Scientist: What surface does this nanobody cover?

Colleague: A patch of threonine-rich strands and neighbouring loops on an IPT/TIG domain-containing protein from Nocardia. Every structure, and every gain or loss in binding, is a computed estimate rather than a measurement.

Scientist: The target sequence is: MESAGPQSESGHLPVQRKNLHRTRRHRPTITSISPTSGPTTGGNSVTISGAGFTGPLTVRFGSTATTFTIDSATQITAVAPGGSGAMQVTVTGSGGTSNGLTYTYV

The starting nanobody is: QVQLQESGGGLVQAGGSLRLSCAGSGRTSSIKLTAWFRQAPGKEREFVSSINFRNSYTVYRDSVKGRFTIARDNAANAVYLQMNSLKPEDTAVYYCAALDSVTKRLYWGQGTQVTVSS

Predicted starting complex, target first:
Amino acid sequence: MESAGPQSESGHLPVQRKNLHRTRRHRPTITSISPTSGPTTGGNSVTISGAGFTGPLTVRFGSTATTFTIDSATQITAVAPGGSGAMQVTVTGSGGTSNGLTYTYV
Amino acid sequence: QVQLQESGGGLVQAGGSLRLSCAGSGRTSSIKLTAWFRQAPGKEREFVSSINFRNSYTVYRDSVKGRFTIARDNAANAVYLQMNSLKPEDTAVYYCAALDSVTKRLYWGQGTQVTVSS
């Protein structure tokens, strides 16, 4: 079926390839954290690098929310909470929750 | 060098309220974030709430949202935590922490005991 030209993505089916501007609510992404490990007591700073760090955000180590500053759209400084084991660090904004990076409690 | 002093802890019945204060002194010009943490016996220290001085953005641990309110005193170098509808599980030593935005170093107070009886 060769559907309506601007409604298709195949080859030149551009409707399904239309520029989808609905992505204005982008989820954050994280590309690195430093350090990647720290004490089980927490209370140390962790720098989170990435993109989309705008608006109201939440930072979690595993399921544990913590405090942070938004340094720029690409950098957050967070305070590691207490914890144990290996935990995924995530940033959640209006567009959703980022990928995770592993923080290891030692 | 930054010194932090907490006050306002005490014993309260479940359902009651307390207001904690965190007073900062010393070289506080680089401090742009103040937070409350708590530690119960035998548990790790956990985040409770924070306020960003630059934009007044606040963050709360999920279990305290709607019950606790953090605010900065505009005239004083102080932050307080209003704790309402207190539960026995809120029993802990509450610590104030300040983050130096330049060095990324945290400064901690000595803590204030909050005890919530059933």
């Amino acid at each position: 079926m060769e559907s309506a030209g601007p409604q298709s993505e195949s080859g030149h089916l551009p409707v399904q390839r239309k520029n989808l501007h609905r992505t204005r609510r982008h989820r954050p992404t994280i590309t690195s954290i430093s350090p990647t490990s720290g004490p089980t007591t927490g209370g140390n700073s962790v720098t989170i690098s990435g993109a989309g760090f705008t608006g109201p955000l939440t930072v979690r180590f595993g399921s544990t929310a913590t405090t942070f500053t938004i340094d720029s759209a690409t950098q957050i400084t967070a305070v590691a909470p207490g914890g144990s084991g290996a935990m995924q660090v995530t940033v959640t904004g209006s567009g959703g929750t980022s990928n995770g990076l592993t923080y290891t409690y030692v | 060098q930054v010194q932090l002093q907490e006050s306002g802890g005490g014993l309260v019945q479940a359902g009651g309220s307390l207001r904690l204060s965190c007073a900062g002194s010393g070289r506080t010009s680089s401090i742009k974030l103040t937070a409350w943490f708590r530690q119960a016996p035998g548990k790790e220290r956990e985040f409770v709430s924070s306020i960003n001085f630059r934009n007044s953005y606040t963050v709360y641990r999920d279990s305290v949202k709607g019950r606790f309110t953090i605010a900065r005193d505009n005239a004083a170098n102080a932050v307080y935590l209003q704790m309402n509808s207190l539960k026995p599980e809120d029993t802990a030593v509450y610590y104030c922490a300040a983050l130096d935005s330049v060095t990324k170093r945290l400064y901690w107070g000595q803590g204030t005991q909050v005890t919530v009886s059933s």

Numbering runs sequentially along each chain, not by an antibody scheme. Swaps are always in the binder, and each mutant is built on the baseline, the best design so far.

Is there any binding benefit from leucine in place of Ser50 and arginine in place of Tyr57, both in CDR2, with phenylalanine in place of Leu106 in CDR3?

Colleague: The starting design has no reliable pose, so the old contacts are unknown. The combination is a predicted liability. It has no reliable pose either, leaving the loss unexplained.

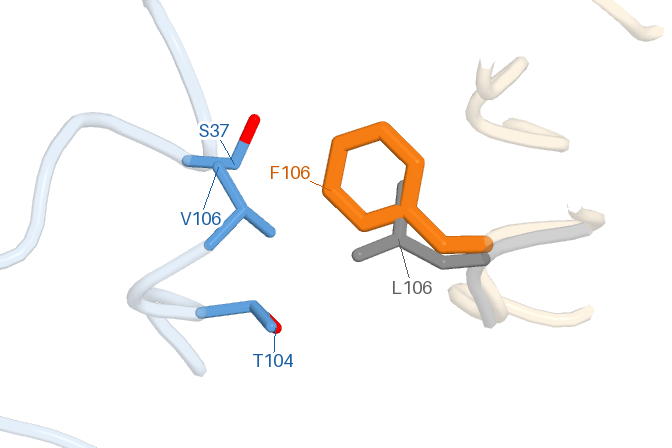
Phenylalanine in place of binder Leu106, with the old binder overlaid on the new pose, shows the old side chain gray, the new orange, and target Ser37, Thr104 and Val106 blue. Only one of the repeated predictions is pictured each time, with dashes for its possible hydrogen bonds; only those that persist from model to model count as bonds in the text.

Scientist: Judge the mutant with methionine in place of Asn52, in CDR2: does binding drop?

Colleague: Asn52 has no known partners. Yes, predicted binding drops, and with no settled pose there are no contacts to explain why.

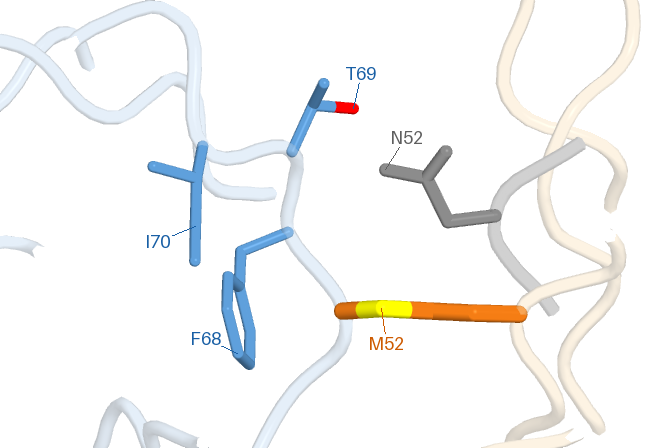
Methionine in place of Asn52 is shown with target Phe68, Thr69 and Ile70.

Scientist: Does tyrosine in place of Leu106 reduce the binder's hold?

Colleague: What Leu106 touches is unknown. Yes, the modelled hold is reduced. Placement remains uncertain, and the starting design stays the baseline.

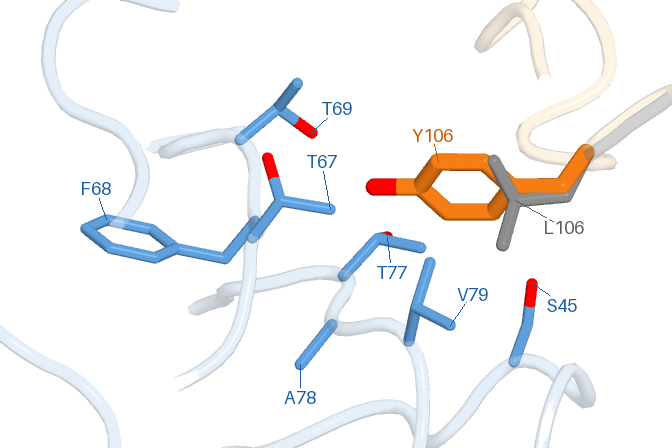
Tyrosine in place of Leu106 appears with target Ser45, Thr67, Thr77 and Val79, the old binder overlaid on the new pose.

Scientist: Take methionine in place of Thr34 in CDR1, serine in place of Asn55 in CDR2, and, in CDR3, asparagine in place of Ser101 and valine in place of Leu106. Stronger or weaker?

Colleague: The old residues have no assignable contacts. Predicted binding is far stronger, so this becomes the baseline. A definite pose emerges, with Val106 against target Ser45 and Val79. Asn101 grazes target Thr69, while Met34 and Ser55 make no lasting contact. Compact, nonpolar valine plausibly suits that strand surface, but no swap can take the credit alone.

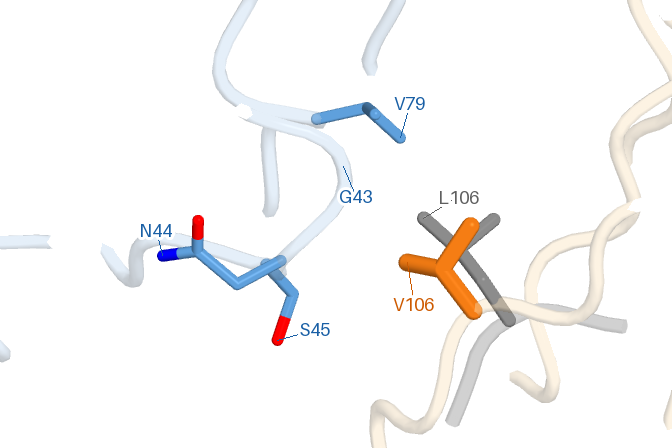
Valine in place of Leu106 is shown with target Gly43, Asn44, Ser45 and Val79.

Scientist: How does a mutant rank with serine in place of Leu33, alanine in place of Ser50, glycine in place of Leu99 and glutamate in place of Lys104?

Colleague: Leu33, in CDR1, rests on target Thr67, Phe68 and Thr69, and Ser50 hydrogen-bonds to that Thr67. In CDR3, Leu99 lies against target Thr69 and Thr77. Lys104 makes a backbone hydrogen bond with target Ser45, a salt bridge with target Asp71, and both packing and a hydrogen bond with target Thr77.

The prediction puts it far below the baseline, without a dependable pose. Shrinking the leucines probably costs packing, and glutamate may repel target Asp71.

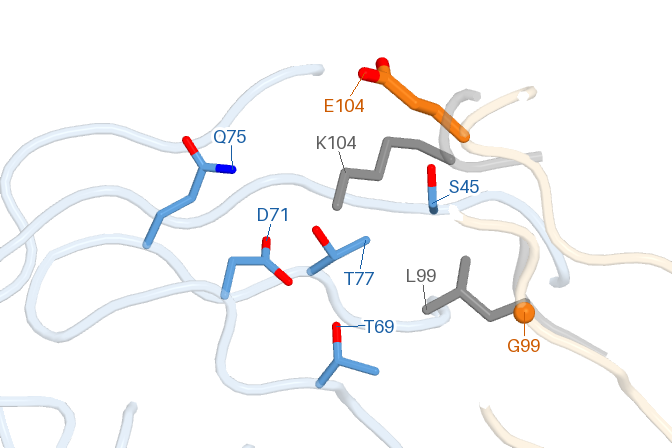
Glutamate in place of Lys104 and glycine in place of Leu99 are overlaid on the earlier pose with target Ser45, Thr69, Asp71 and Thr77.

Scientist: With alanine in place of Lys32, methionine in place of Asn52 and glutamine in place of Arg105, how does binding compare?

Colleague: Lys32 in CDR1 and Arg105 in CDR3 have no stable target partner, and Asn52 brushes target Thr69. This mutant is predicted to bind better and becomes the baseline.

Ala32 now skims target Thr69, Met52 meets target Met1, and Gln105 stays free. Binder Asn101 gains hydrogen bonds to target Thr69, Asp71 and Thr77, while binder Trp108 loses its packing against target Val79. The benefit may be indirect. Met52 alone fares worse in the starting design, so context seems to matter.

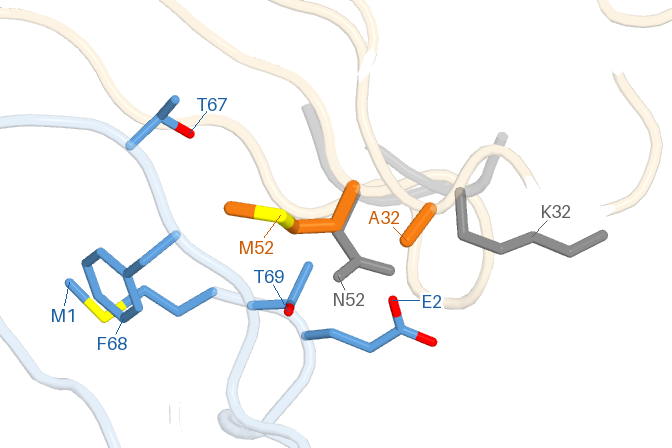
Methionine in place of Asn52 and alanine in place of Lys32 appear with target Met1, Glu2, Thr67, Phe68 and Thr69.

Scientist: Any benefit from histidine in place of Ser55, asparagine in place of Leu99, aspartate in place of Asn101 and glutamate in place of Lys104?

Colleague: Ser55 is unengaged, Leu99 leans on target Thr77, and Asn101 and Lys104 both bond to target Asp71 and Thr77. No benefit: this is a large predicted liability, with no clear pose. Two new carboxylates near target Asp71 probably replace attraction with repulsion.

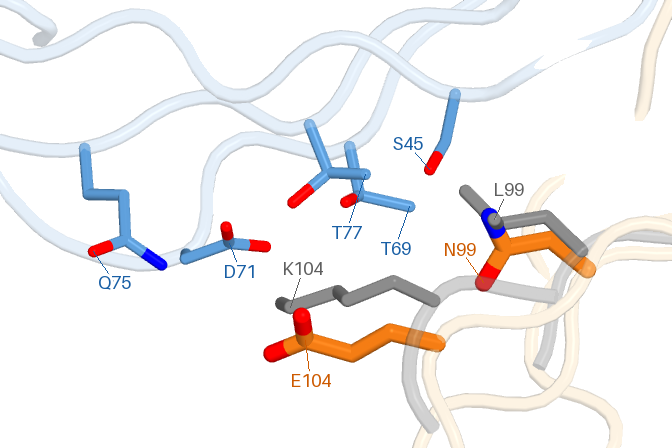
Glutamate in place of Lys104 and asparagine in place of Leu99 are overlaid on the earlier pose with target Thr69, Asp71 and Thr77.

Scientist: Judge proline in place of Ser50, alanine in place of Ser55, tryptophan in place of Tyr57 and leucine in place of Lys104. Does binding drop?

Colleague: Ser50 bonds to target Thr67, Ser55 is free, Tyr57 touches target Met1, and Lys104 pairs with target Asp71. Yes, computed binding drops steeply, and the pose becomes uncertain. Proline and leucine cannot supply those polar side-chain bonds, which may contribute.

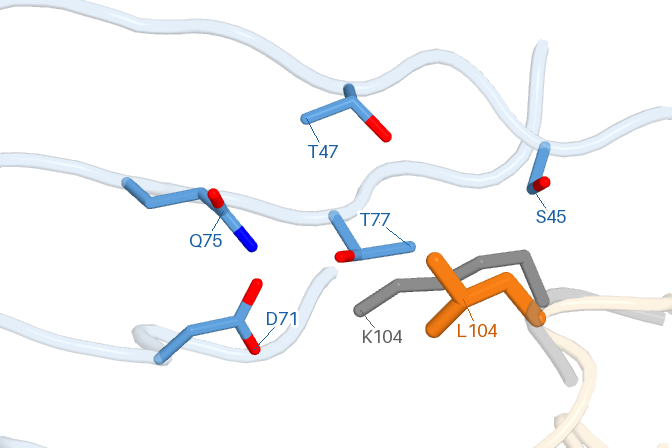
Leucine in place of Lys104 is overlaid on the earlier pose with target Ser45, Thr47, Asp71 and Thr77.

Scientist: Is the hold reduced by valine in place of Ser50, valine in place of Met52, tyrosine in place of Arg54 and isoleucine in place of Val106?

Colleague: Ser50 has its bond to target Thr67, Met52 touches target Met1, and Arg54, also in CDR2, has no regular partner. Val106 sits against target Asn44, Ser45 and Val79. Yes, the predicted hold is greatly reduced, and no trustworthy pose remains. Losing the serine hydroxyl or crowding position 106 could be responsible.

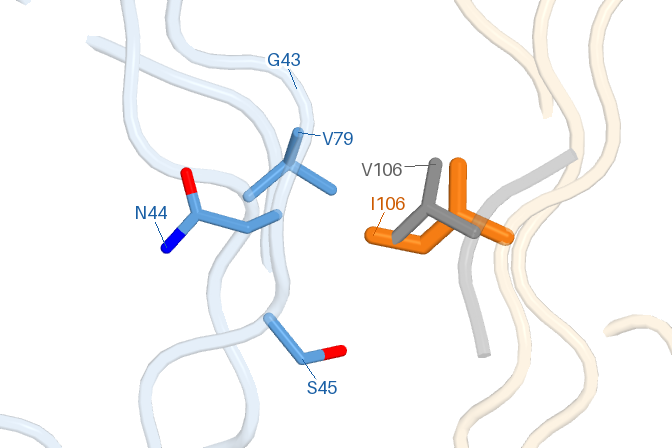
Isoleucine in place of Val106 is shown with target Gly43, Asn44, Ser45 and Val79.

Scientist: Stronger or weaker with asparagine in place of Ala32, tyrosine in place of Ser55 and glutamine in place of Lys104?

Colleague: Ala32 grazes target Thr69, Ser55 is free, and Lys104 engages target Ser45, Asp71 and Thr77. Far weaker, by prediction.

Asn32 and Tyr55 find no steady partners. Gln104 keeps the contacts with target Ser45 and Thr77 and adds a hydrogen bond to target Thr47, but the salt bridge is gone. The pose shifts: binder Ala35, Phe47 and Met52 gain packing, while Asn101 loses its bonds to target Asp71 and Thr77. This suggests that hydrogen bonding cannot replace lysine's charge, though that swap isn't isolated.

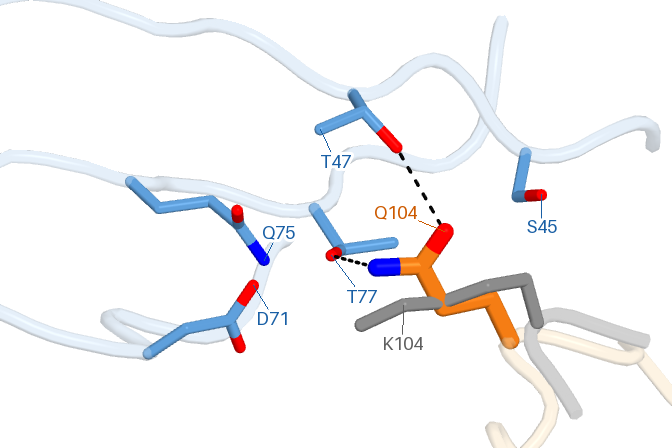
Glutamine in place of Lys104 is shown with target Ser45, Thr47, Asp71 and Thr77.

Scientist: How does aspartate in place of Tyr57 rank against the baseline?

Colleague: Tyr57 lies against target Met1. The mutant ranks above the baseline in predicted binding and replaces it. Asp57 makes no persistent target contact, so the ring seems dispensable, but the contacts don't explain the gain.

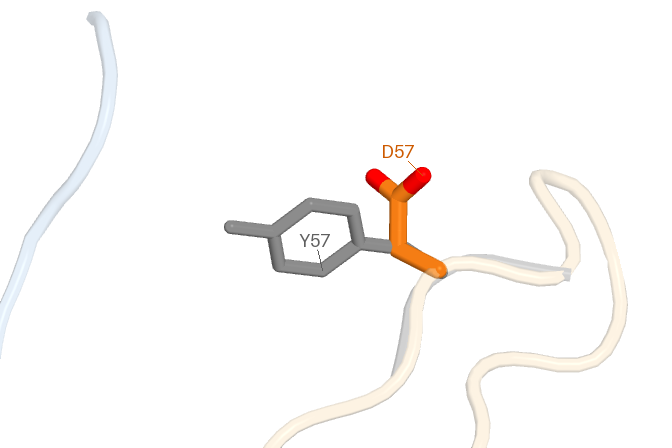
Aspartate in place of Tyr57 is shown with the old binder overlaid on the new pose and no target residue close enough to draw.

Scientist: How does binding compare after tyrosine in place of Leu33, tyrosine in place of Ala35, tryptophan in place of Met52 and threonine in place of Lys104?

Colleague: Leu33 covers target Thr67 through Thr69, a strand that Met52 and CDR1's Ala35 only brush. Lys104 holds its salt bridge. The mutant is expected to bind far worse and cannot be placed reliably. Three large rings may crowd that strand, and threonine lacks lysine's reach and charge.

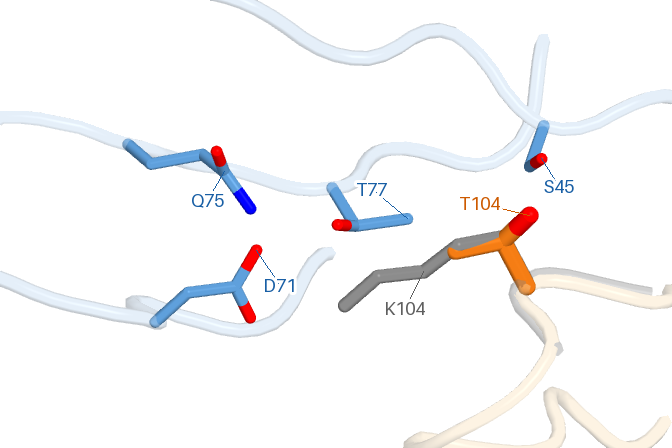
Threonine in place of Lys104 is overlaid on the earlier pose with target Ser45, Asp71, Gln75 and Thr77.

Scientist: Any benefit from proline in place of Leu33?

Colleague: Leucine spans target Thr67, Phe68 and Thr69. None: proline is a major predicted liability. Of those three it keeps only Phe68, and binder Ser50 loses its bond to target Thr67. New packing by binder Ala35, Phe47 and Leu99 doesn't compensate. This lone swap shows that position 33 matters, probably through leucine's reach, though proline may also distort the backbone.

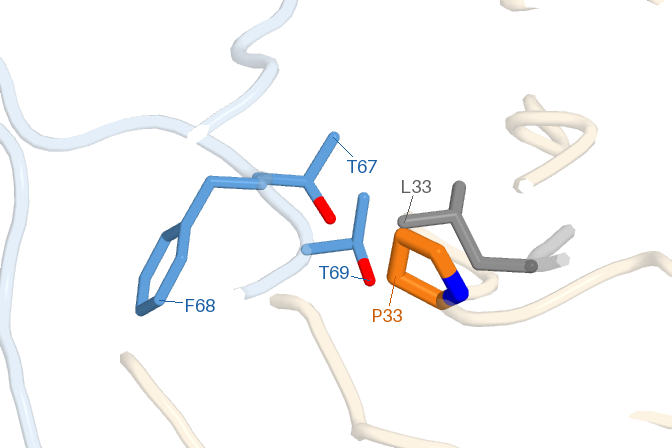
Proline in place of Leu33 is shown with target Thr67, Phe68 and Thr69.

Scientist: Judge serine in place of Leu33, alanine in place of Ser50, phenylalanine in place of Asn101 and glutamate in place of Lys104. Does binding drop?

Colleague: Leu33 and Ser50 hold the target's Thr67 strand, and Lys104 pairs with target Asp71. In this baseline, Asn101 only skims target Thr69 and Asp71. Yes, modelled binding drops sharply, leaving no credible pose. Both contact patches are probably disrupted at once.

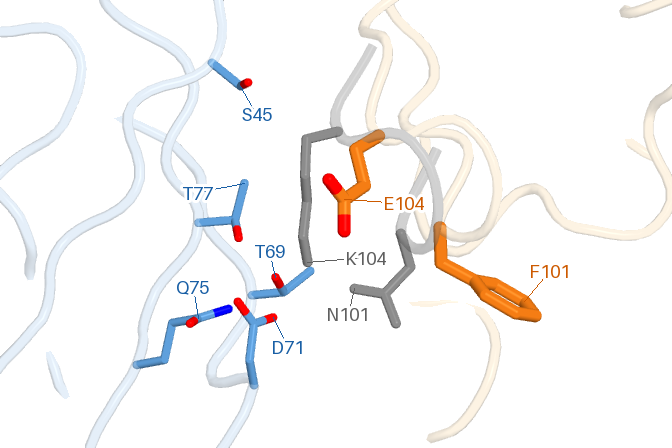
Glutamate in place of Lys104 and phenylalanine in place of Asn101 are overlaid on the earlier pose with target Thr69, Asp71 and Thr77.

Scientist: Do alanine in place of Leu33, serine in place of Asn101 and arginine in place of Gln105 reduce the hold?

Colleague: Leu33 presses on target Thr67 through Thr69, Asn101 lightly touches target Thr69 and Asp71, and Gln105 is free. Yes, the predicted hold is much reduced.

Ala33 scarcely reaches leucine's partners, while Ser101 and Arg105 behave like their predecessors. Binder Ser50 again loses its bond to target Thr67, although binder Ala32, Ala35 and Glu44 gain packing. The resemblance to the proline mutant points toward position 33 without proving it.

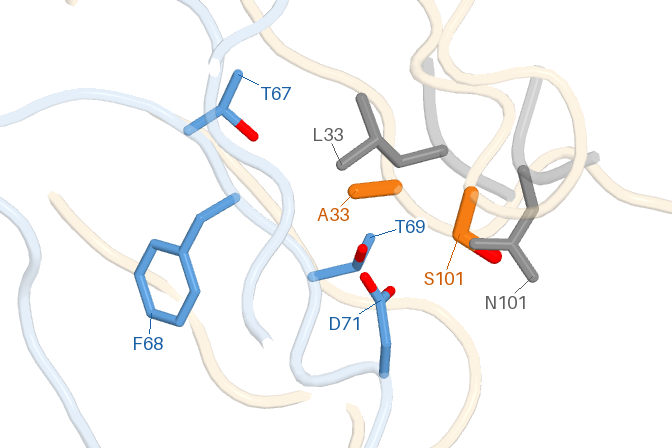
Alanine in place of Leu33 and serine in place of Asn101 appear with target Thr67, Phe68, Thr69 and Asp71.

Scientist: Stronger or weaker with tyrosine in place of Ser50, isoleucine in place of Met52 and asparagine in place of Leu99?

Colleague: Ser50 bonds to target Thr67, Met52 brushes target Thr67 and Phe68, and Leu99 rests on target Thr77. Predicted binding is far weaker, with no settled pose. Tyrosine may be too large for serine's space, and polar asparagine may pack less well than leucine.

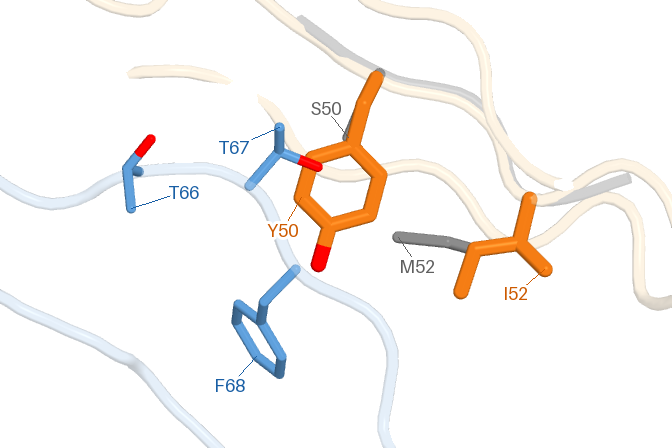
Tyrosine in place of Ser50 and isoleucine in place of Met52 are overlaid on the earlier pose with target Thr66, Thr67 and Phe68.

Scientist: Which design is best overall?

Colleague: The one carrying Ala32, Met34, Met52, Ser55, Asp57, Asn101, Gln105 and Val106. It has a confidently modelled interface and is predicted to bind far better than the start.

Its sequence is: QVQLQESGGGLVQAGGSLRLSCAGSGRTSSIALMAWFRQAPGKEREFVSSIMFRSSDTVYRDSVKGRFTIARDNAANAVYLQMNSLKPEDTAVYYCAALDNVTKQVYWGQGTQVTVSS

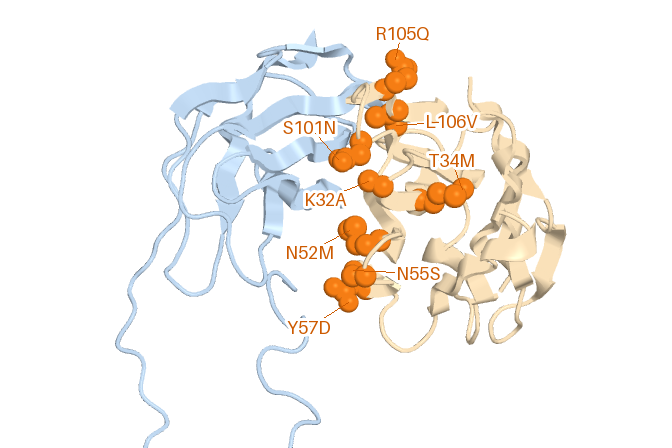
The whole final complex shows the target pale blue, the binder pale orange, and side chains that differ from the start as orange spheres.

Scientist: So what does this target want from a binder?

Colleague: The predictions favor medium-sized aliphatic side chains against its strands: Leu33 across target Thr67 through Thr69, Leu99 on target Thr77, and Val106 on target Ser45 and Val79. They also favor a small hydroxyl at binder position 50 for target Thr67, and a long, positive side chain at 104 for target Asp71. Among these, only Leu33 is tested by replacing it alone; the rest are inferred from contacts and combined swaps.

The unchanged framework completes the modelled interface. Binder Phe37 and Phe47 together cover target Thr66, Thr67 and Val79, while binder Glu44, Arg45 and Trp108 engage the region of target Thr41, Gly43, Gly82 and Gly83.

The predictions argue against shortening Leu33, removing or reversing the charge at 104, making position 99 tiny or polar, and crowding the target's Thr67 strand with new bulky rings.